A binder for this site had to cover hydrophobic side chains on several helices while also satisfying the charged and polar groups around them. The target was the UPF0305 protein Mpal_0722 from Methanomicrobiales, and the starting design was a 91-residue minibinder.

Target sequence: MNGSDLLLRIQSDLEEISGYTSRIAVEIPLRSEEPSTIISRLAVYNYQTYLEIRSLSGIAPDFEIDEKRLGQMYSVLAHYLDRYAPGNEDLHCYVTAISIYLTFIAHKPLHPPGSFSEEIQIVRRGSLYYCSGRRKFIRDNPSLCRFCVCQPA

Starting sequence: KSLFEKEMRKLIREYVEDDDSGLGAVVAMMPDDTQKKLRKLLKKLKKLYKKGNASEKEFEKLLKKVAKLLEPFFKMYFDIYDFDDDDDDDD

Predicted complex (target, then binder):
Amino acid sequence: MNGSDLLLRIQSDLEEISGYTSRIAVEIPLRSEEPSTIISRLAVYNYQTYLEIRSLSGIAPDFEIDEKRLGQMYSVLAHYLDRYAPGNEDLHCYVTAISIYLTFIAHKPLHPPGSFSEEIQIVRRGSLYYCSGRRKFIRDNPSLCRFCVCQPA
Amino acid sequence: KSLFEKEMRKLIREYVEDDDSGLGAVVAMMPDDTQKKLRKLLKKLKKLYKKGNASEKEFEKLLKKVAKLLEPFFKMYFDIYDFDDDDDDDD
Repeated sequence: MNGSDLLLRIQSDLEEISGYTSRIAVEIPLRSEEPSTIISRLAVYNYQTYLEIRSLSGIAPDFEIDEKRLGQMYSVLAHYLDRYAPGNEDLHCYVTAISIYLTFIAHKPLHPPGSFSEEIQIVRRGSLYYCSGRRKFIRDNPSLCRFCVCQPA
Repeated sequence: KSLFEKEMRKLIREYVEDDDSGLGAVVAMMPDDTQKKLRKLLKKLKKLYKKGNASEKEFEKLLKKVAKLLEPFFKMYFDIYDFDDDDDDDD
């Protein structure tokens, strides 16, 4: 499948949970300053990504999606979401759609760029992102870092 | 304590002190029954904070109850995104 096919599927999936995302929208901090906690920063980044997905016309760059790698990422997402959020189907859809979009369509990091935490710095240099928390030894790690577009810093 | 526990406590205290934190969004992501429990406990914490004379033990007890309900969500993000592995230094 190509990028546009995947984007349309993601947009369709997110449309089905619009009540859930509306509930999140009213709780997103209104002030302009960056939230101080890691999880708050991630929640805001994910919501901003959701808004970005909704703003697109359904046309993505015309490139082929690596379907084996896509399937692997869906499997890791399902594993962790089933373990930590069993039965919360709206959360599964929300997190999955955003993570797949960032990785395969937007080619953006799974964590917000900049000083995400004291240990994790994500720097953009040209078209590439570099993450101080990414390690080559994590390739066997079951986390999403295996799929993240960031290069080691 | 671990980065996970420090972050969770910081988030809860920021919410209690200022309504415009990110905790509301996290609570909104929870199942309905968990969200209702969390909102009740957070309301109690805010009332206790506004009194100014509540015992630190009573505040900490409620904060721990909130943290316990948030724990699966925080663990999901920490395990799935691999940004906390210092729990082994706990000796």

Every structure and outcome here was computed, and none was measured in an assay. Each candidate made several replacements in the binder and was compared with the working design, the best one so far.

Our calculations indicated that L3->R + E14->T + I80->P strongly disfavored complex formation. R3 traded packing on target I38 for salt bridges to target E118 and E119, while T14 lost the hydrogen bond to target S36. In helix 4, P80 lost the backbone hydrogen bond to target L144, and the pose shifted. Proline lacks an amide hydrogen and may have distorted this helix.

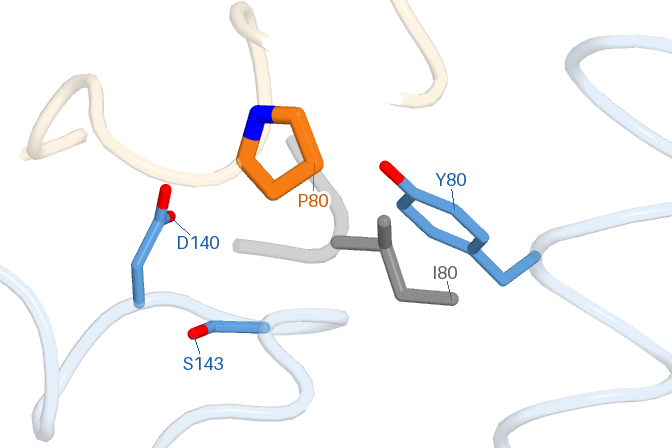
I80->P near target Y80, D140 and S143, with the old binder laid onto the new pose (old side chain gray, new orange, target residues blue). Only one of the repeated predictions is pictured each time, with dashes for its possible hydrogen bonds; some don't hold up in repeat predictions, and the text doesn't count them.

When G24->I + A25->G + F73->Y was introduced, predicted binding declined sharply. In helix 2, the new isoleucine leaned on target E27, but G25 only grazed it. In helix 4, Y73 kept target I39 and lost target L91 as the binder moved. A flexible glycine and a hydroxyl in hydrophobic surroundings were both plausible costs.

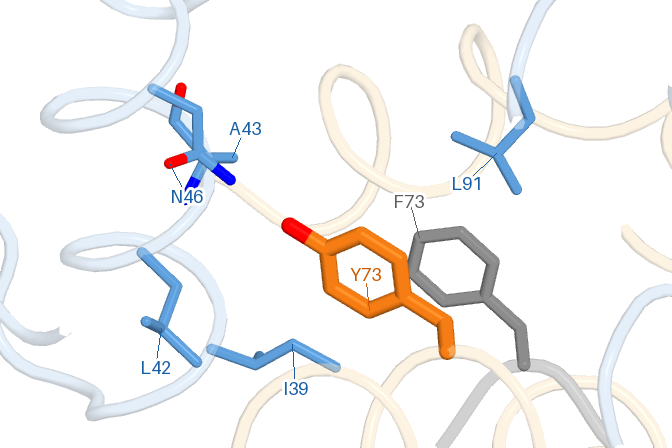
F73->Y among target I39, L42, A43, N46 and L91.

In the model, E7->Q + F74->E + K75->Y + D79->S rendered the binder far less sticky. Originally, F74 had rested on target I39, while K75 and D79 had engaged target Y84. No reliable pose emerged, so the new contacts were unknown, although a carboxylate beside an isoleucine seemed a poor match.

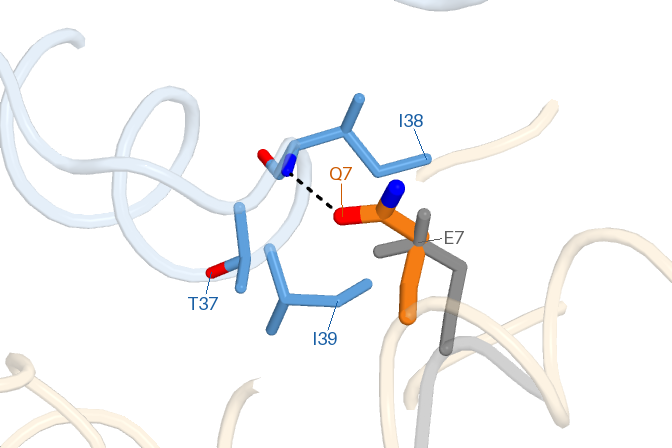
E7->Q beside target T37, I38 and I39.

D18->L + D20->E + F73->L + D82->E was predicted to disfavor complex formation. Both D18 and D20, in a binder loop, had formed salt bridges with target R31. L18 could not, and E20 kept its bridge but lost the hydrogen bonds to the target backbone, suggesting that length mattered as well as charge. L73 also drew away from target L91, and E82 lost the hydrogen bond to target N141.

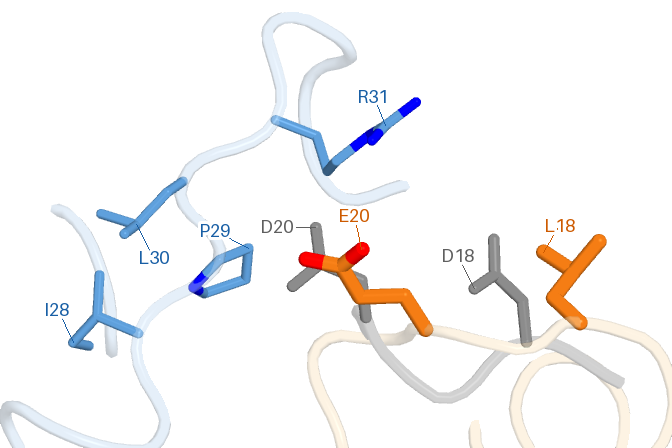
D20->E + D18->L beside target I28, P29, L30 and R31.

Our calculations indicated that R39->Y + Y77->L + Y81->Q + F83->L weakened binding. Y39 lost the salt bridge to target E27, and L77 the hydrogen bond to target N46. In a shifted pose, Q81 left the pocket lined by target L42, L110, H111 and L144, and L83 found no lasting partner. Removing these rings probably left hydrophobic surface uncovered.

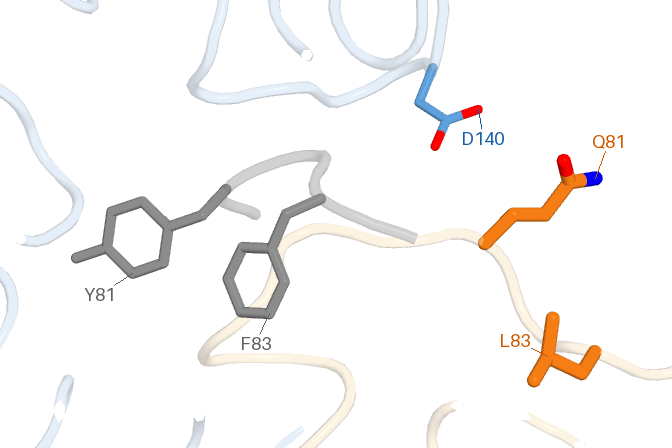
Y81->Q + F83->L with target D140, the old binder laid onto the new pose.

When D18->N + R39->G + Y81->F entered the working design, modelled binding declined. The salt bridges to target R31 and E27 disappeared from positions 18 and 39, and the pose changed. Lacking the hydroxyl that had bonded to target S99, F81 settled against target F116, I120 and F137 instead. That hydroxyl may have helped locate the ring.

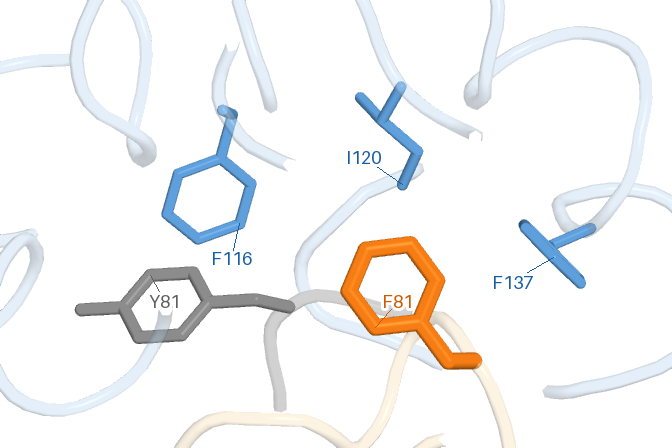
Y81->F near target F116, I120 and F137, the old binder laid onto the new pose.

D20->P + S21->L + A28->M + Q35->L made the binder much less sticky in the prediction. Proline removed the carboxylate that had held target R31, and methionine added bulk where A28 had fitted against target R23 and I24. Either could have been disruptive, but the pose was too uncertain to tell.

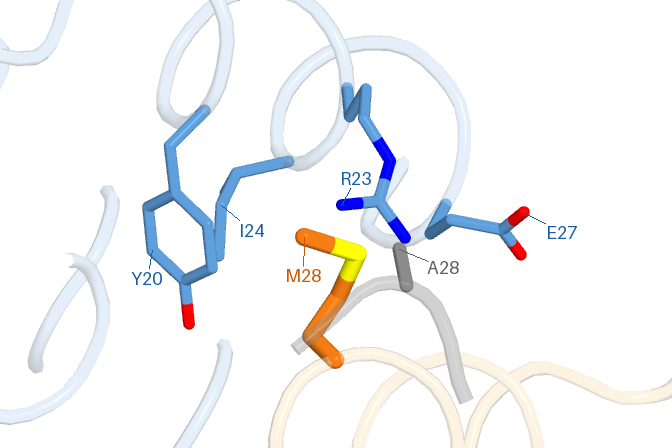
A28->M near target Y20, R23, I24 and E27.

E7->Q + G22->Y + A25->F + D84->P was predicted to favor complex formation. Two small residues in helix 2 had made little contact. Now Y22 lay against target P29, P35, S40 and V44 and hydrogen-bonded to the backbone of target E33, while F25 covered target I24, E27, I28, A43, V44 and Y47. Q7 preserved the old contacts and P84 made no steady ones, so burial of the two rings was the likeliest explanation, though it was not tested alone. This candidate became the working design.

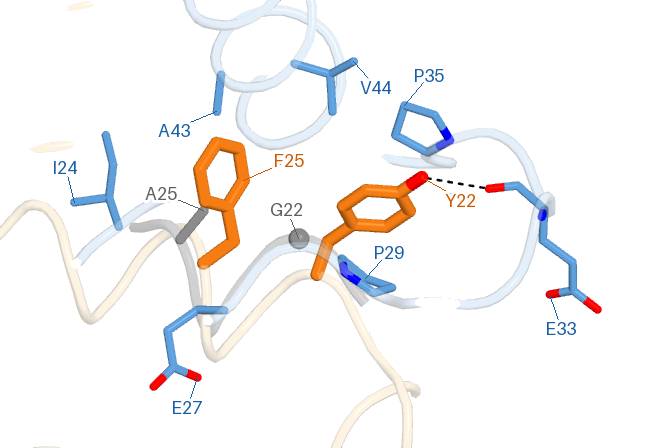
A25->F + G22->Y against target I24, E27, P29, E33, P35, A43 and V44.

Our calculations indicated that E14->Q + F25->Y + M29->Y + F83->I greatly weakened binding. The contacts did not explain this: Q14 kept the bond to target S36, Y25 added one to the backbone of target A43, Y29 reached target L91 and Y94, and I83 met target I38 and F116. Burying new hydroxyls may have cost more than it returned.

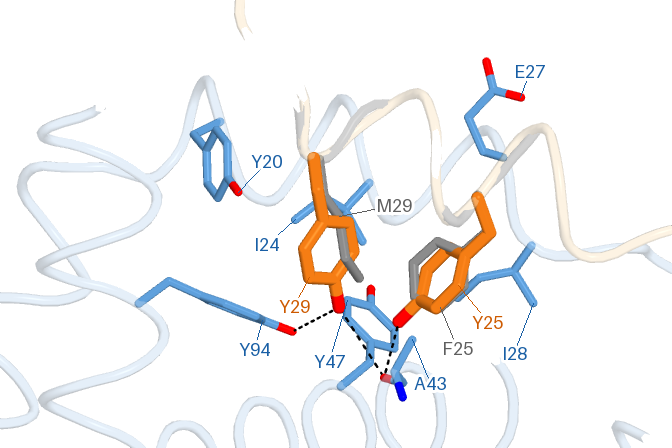
F25->Y + M29->Y among target Y20, I24, A43, Y47 and Y94.

When A28->W + P84->Y + D86->F was introduced, computed binding fell steeply. W28 extended alanine's contacts to target Y20 and R23, but the binder shifted, and its D20 and Y22 lost hydrogen bonds to the target backbone. The two new rings in the tail made almost no contact. Tryptophan may have pushed helix 2 out of position.

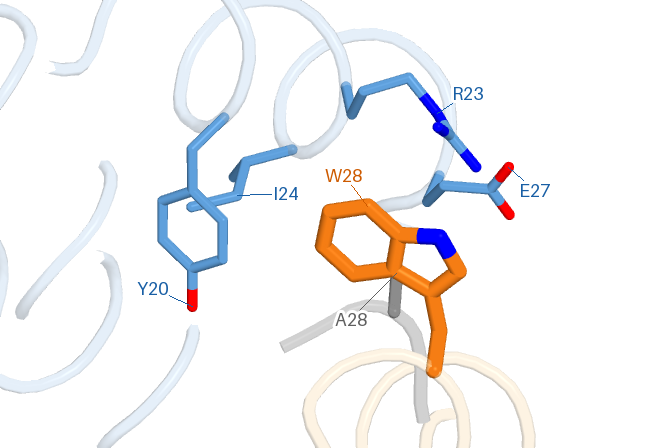
A28->W against target Y20, R23, I24 and E27.

In the model, S21->N + P31->E + R39->K + D86->F left the binder about as sticky as before. N21 remained peripheral, E31 rested on target N88 as proline had, and F86 found no steady partner. K39 lost the salt bridge to target E27, which suggested that this pair was dispensable. The working design was kept.

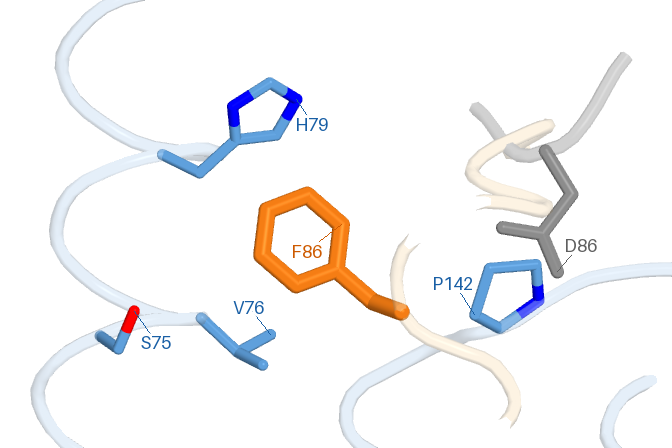
D86->F with target S75, V76, H79 and P142, the old binder laid onto the new pose.

A28->S + D79->E + I80->M was predicted to promote complex formation. S28 kept alanine's contacts with target I24 and E27. In helix 4, E79 regained packing on target Y80 and a hydrogen bond to target Y84, and M80 restored the backbone bond to target L144, all present at the start but since lost. Glutamate and unbranched methionine generally suit helices and may have seated this end better. All three replacements were carried forward.

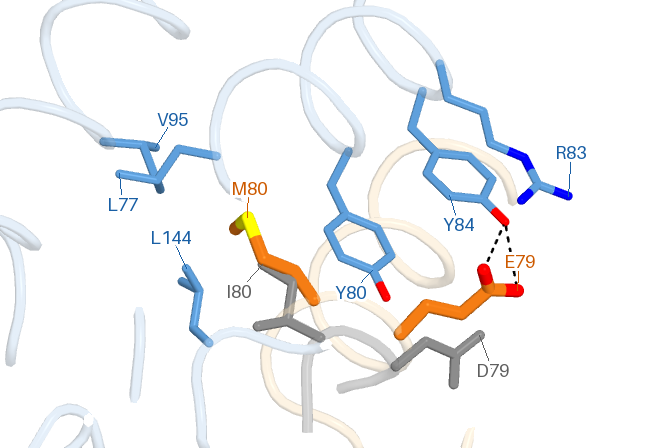
I80->M + D79->E near target Y80, R83, Y84 and L144.

Our calculations indicated that S21->P + Y22->G + F73->I + E79->D disfavored complex formation. G22 gave up all of tyrosine's contacts, and I73 merely brushed target L91. P21 stayed marginal, and D79 matched glutamate's contacts, showing that the longer acid was not required to make them. The missing rings were therefore the more plausible cause.

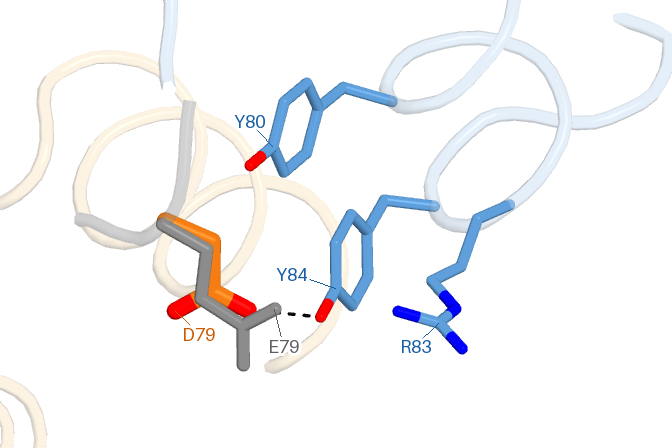
E79->D beside target Y80, R83 and Y84.

With Q7->R + D18->W + F83->Y in the working design, predicted binding dropped sharply. R7 gained a salt bridge to target E119 but lost the hydrogen bond to the backbone of target I38. W18 gave up the bridge to target R31, and Y83 lost target H111 and F116. One new charge pair apparently could not offset these losses.

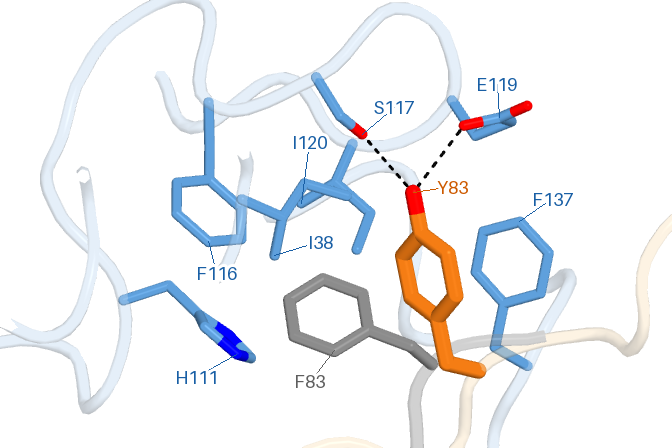
F83->Y among target I38, H111, F116 and I120.

G24->L + Y77->M + D82->N rendered the modelled binder stickier. L24 hardly reached target E27, M77 kept tyrosine's packing on target I39 and L42, and N82 stayed on target F137 and C145 while losing target N141 and S143. Nearby, binder F73 gained target I39, and binder M76 exchanged target L91 for target Y80. Flexible methionine may have let helix 4 repack, but the contacts offered no clear cause. This candidate became the working design.

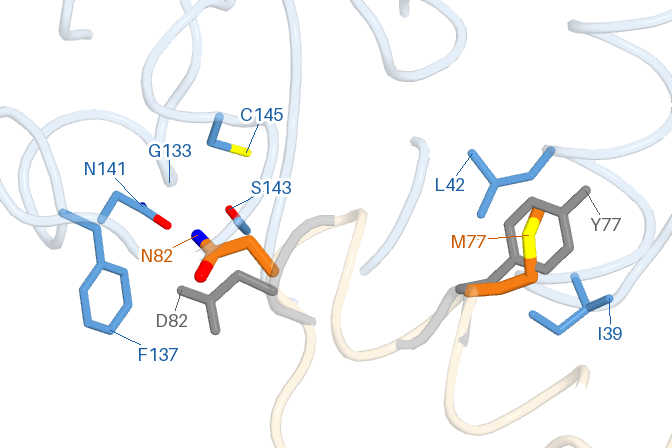
D82->N + Y77->M near target I39, L42, F137, N141 and C145.

Q7->Y + F25->W + M80->N was predicted to disfavor complex formation strongly. The binder could not be placed with confidence, so only the old contacts offered clues. Tryptophan may have overfilled the space occupied by F25, tyrosine may have broken the bond from Q7 to target I38, and polar asparagine seemed ill suited to target Y80 and L144.

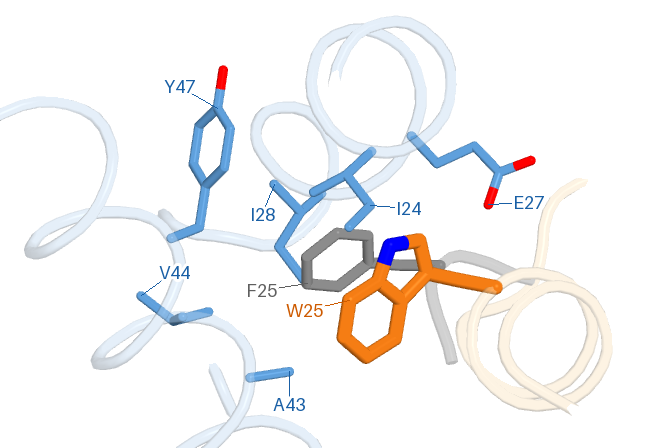
F25->W among target I24, E27, I28, A43, V44 and Y47.

The best design overall carried E7->Q + G22->Y + G24->L + A25->F + A28->S + Y77->M + D79->E + I80->M + D82->N + D84->P. Its predicted binding was far better than that of the starting design, and its interface was modelled with confidence.

Final sequence: KSLFEKQMRKLIREYVEDDDSYLLFVVSMMPDDTQKKLRKLLKKLKKLYKKGNASEKEFEKLLKKVAKLLEPFFKMMFEMYNFPDDDDDDD

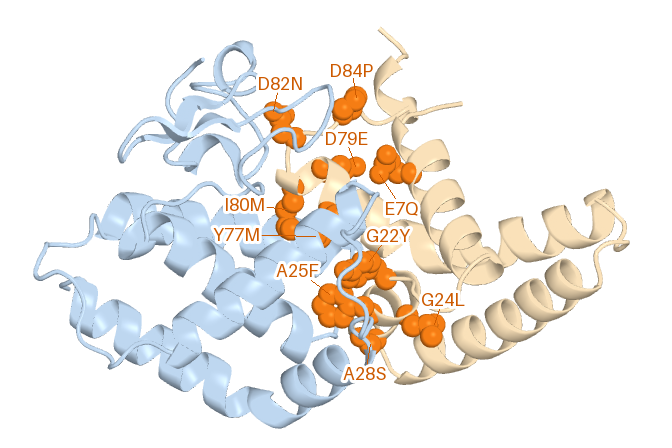
The whole final complex, with the target pale blue, the binder pale orange and side chains that differ from the start as orange spheres.

For this target, the predictions favored a binder with tyrosine at 22 and phenylalanine at 25, covering the surface around target P29, I24 and V44, and a small residue at 28. Along helix 4 and just beyond it, they favored hydrophobic side chains: F73, F74 and M77 on target I39, M80 and Y81 on target L144, and F83 on target I38 and F116. The preferred polar anchors were aspartates at 18 and 20 for target R31, glutamine or glutamate at 7 for the backbone of target I38, and an acid at 79 for target Y84.

Because replacements came in groups, the cautions remained inferences. The predictions went against candidates with proline at binder position 20 or 80, a bulky residue at 28, a ring larger than phenylalanine at 25, or even conservative changes to the rings at 73, 81 and 83. They favored filling open hydrophobic surface while keeping the main polar anchors in place.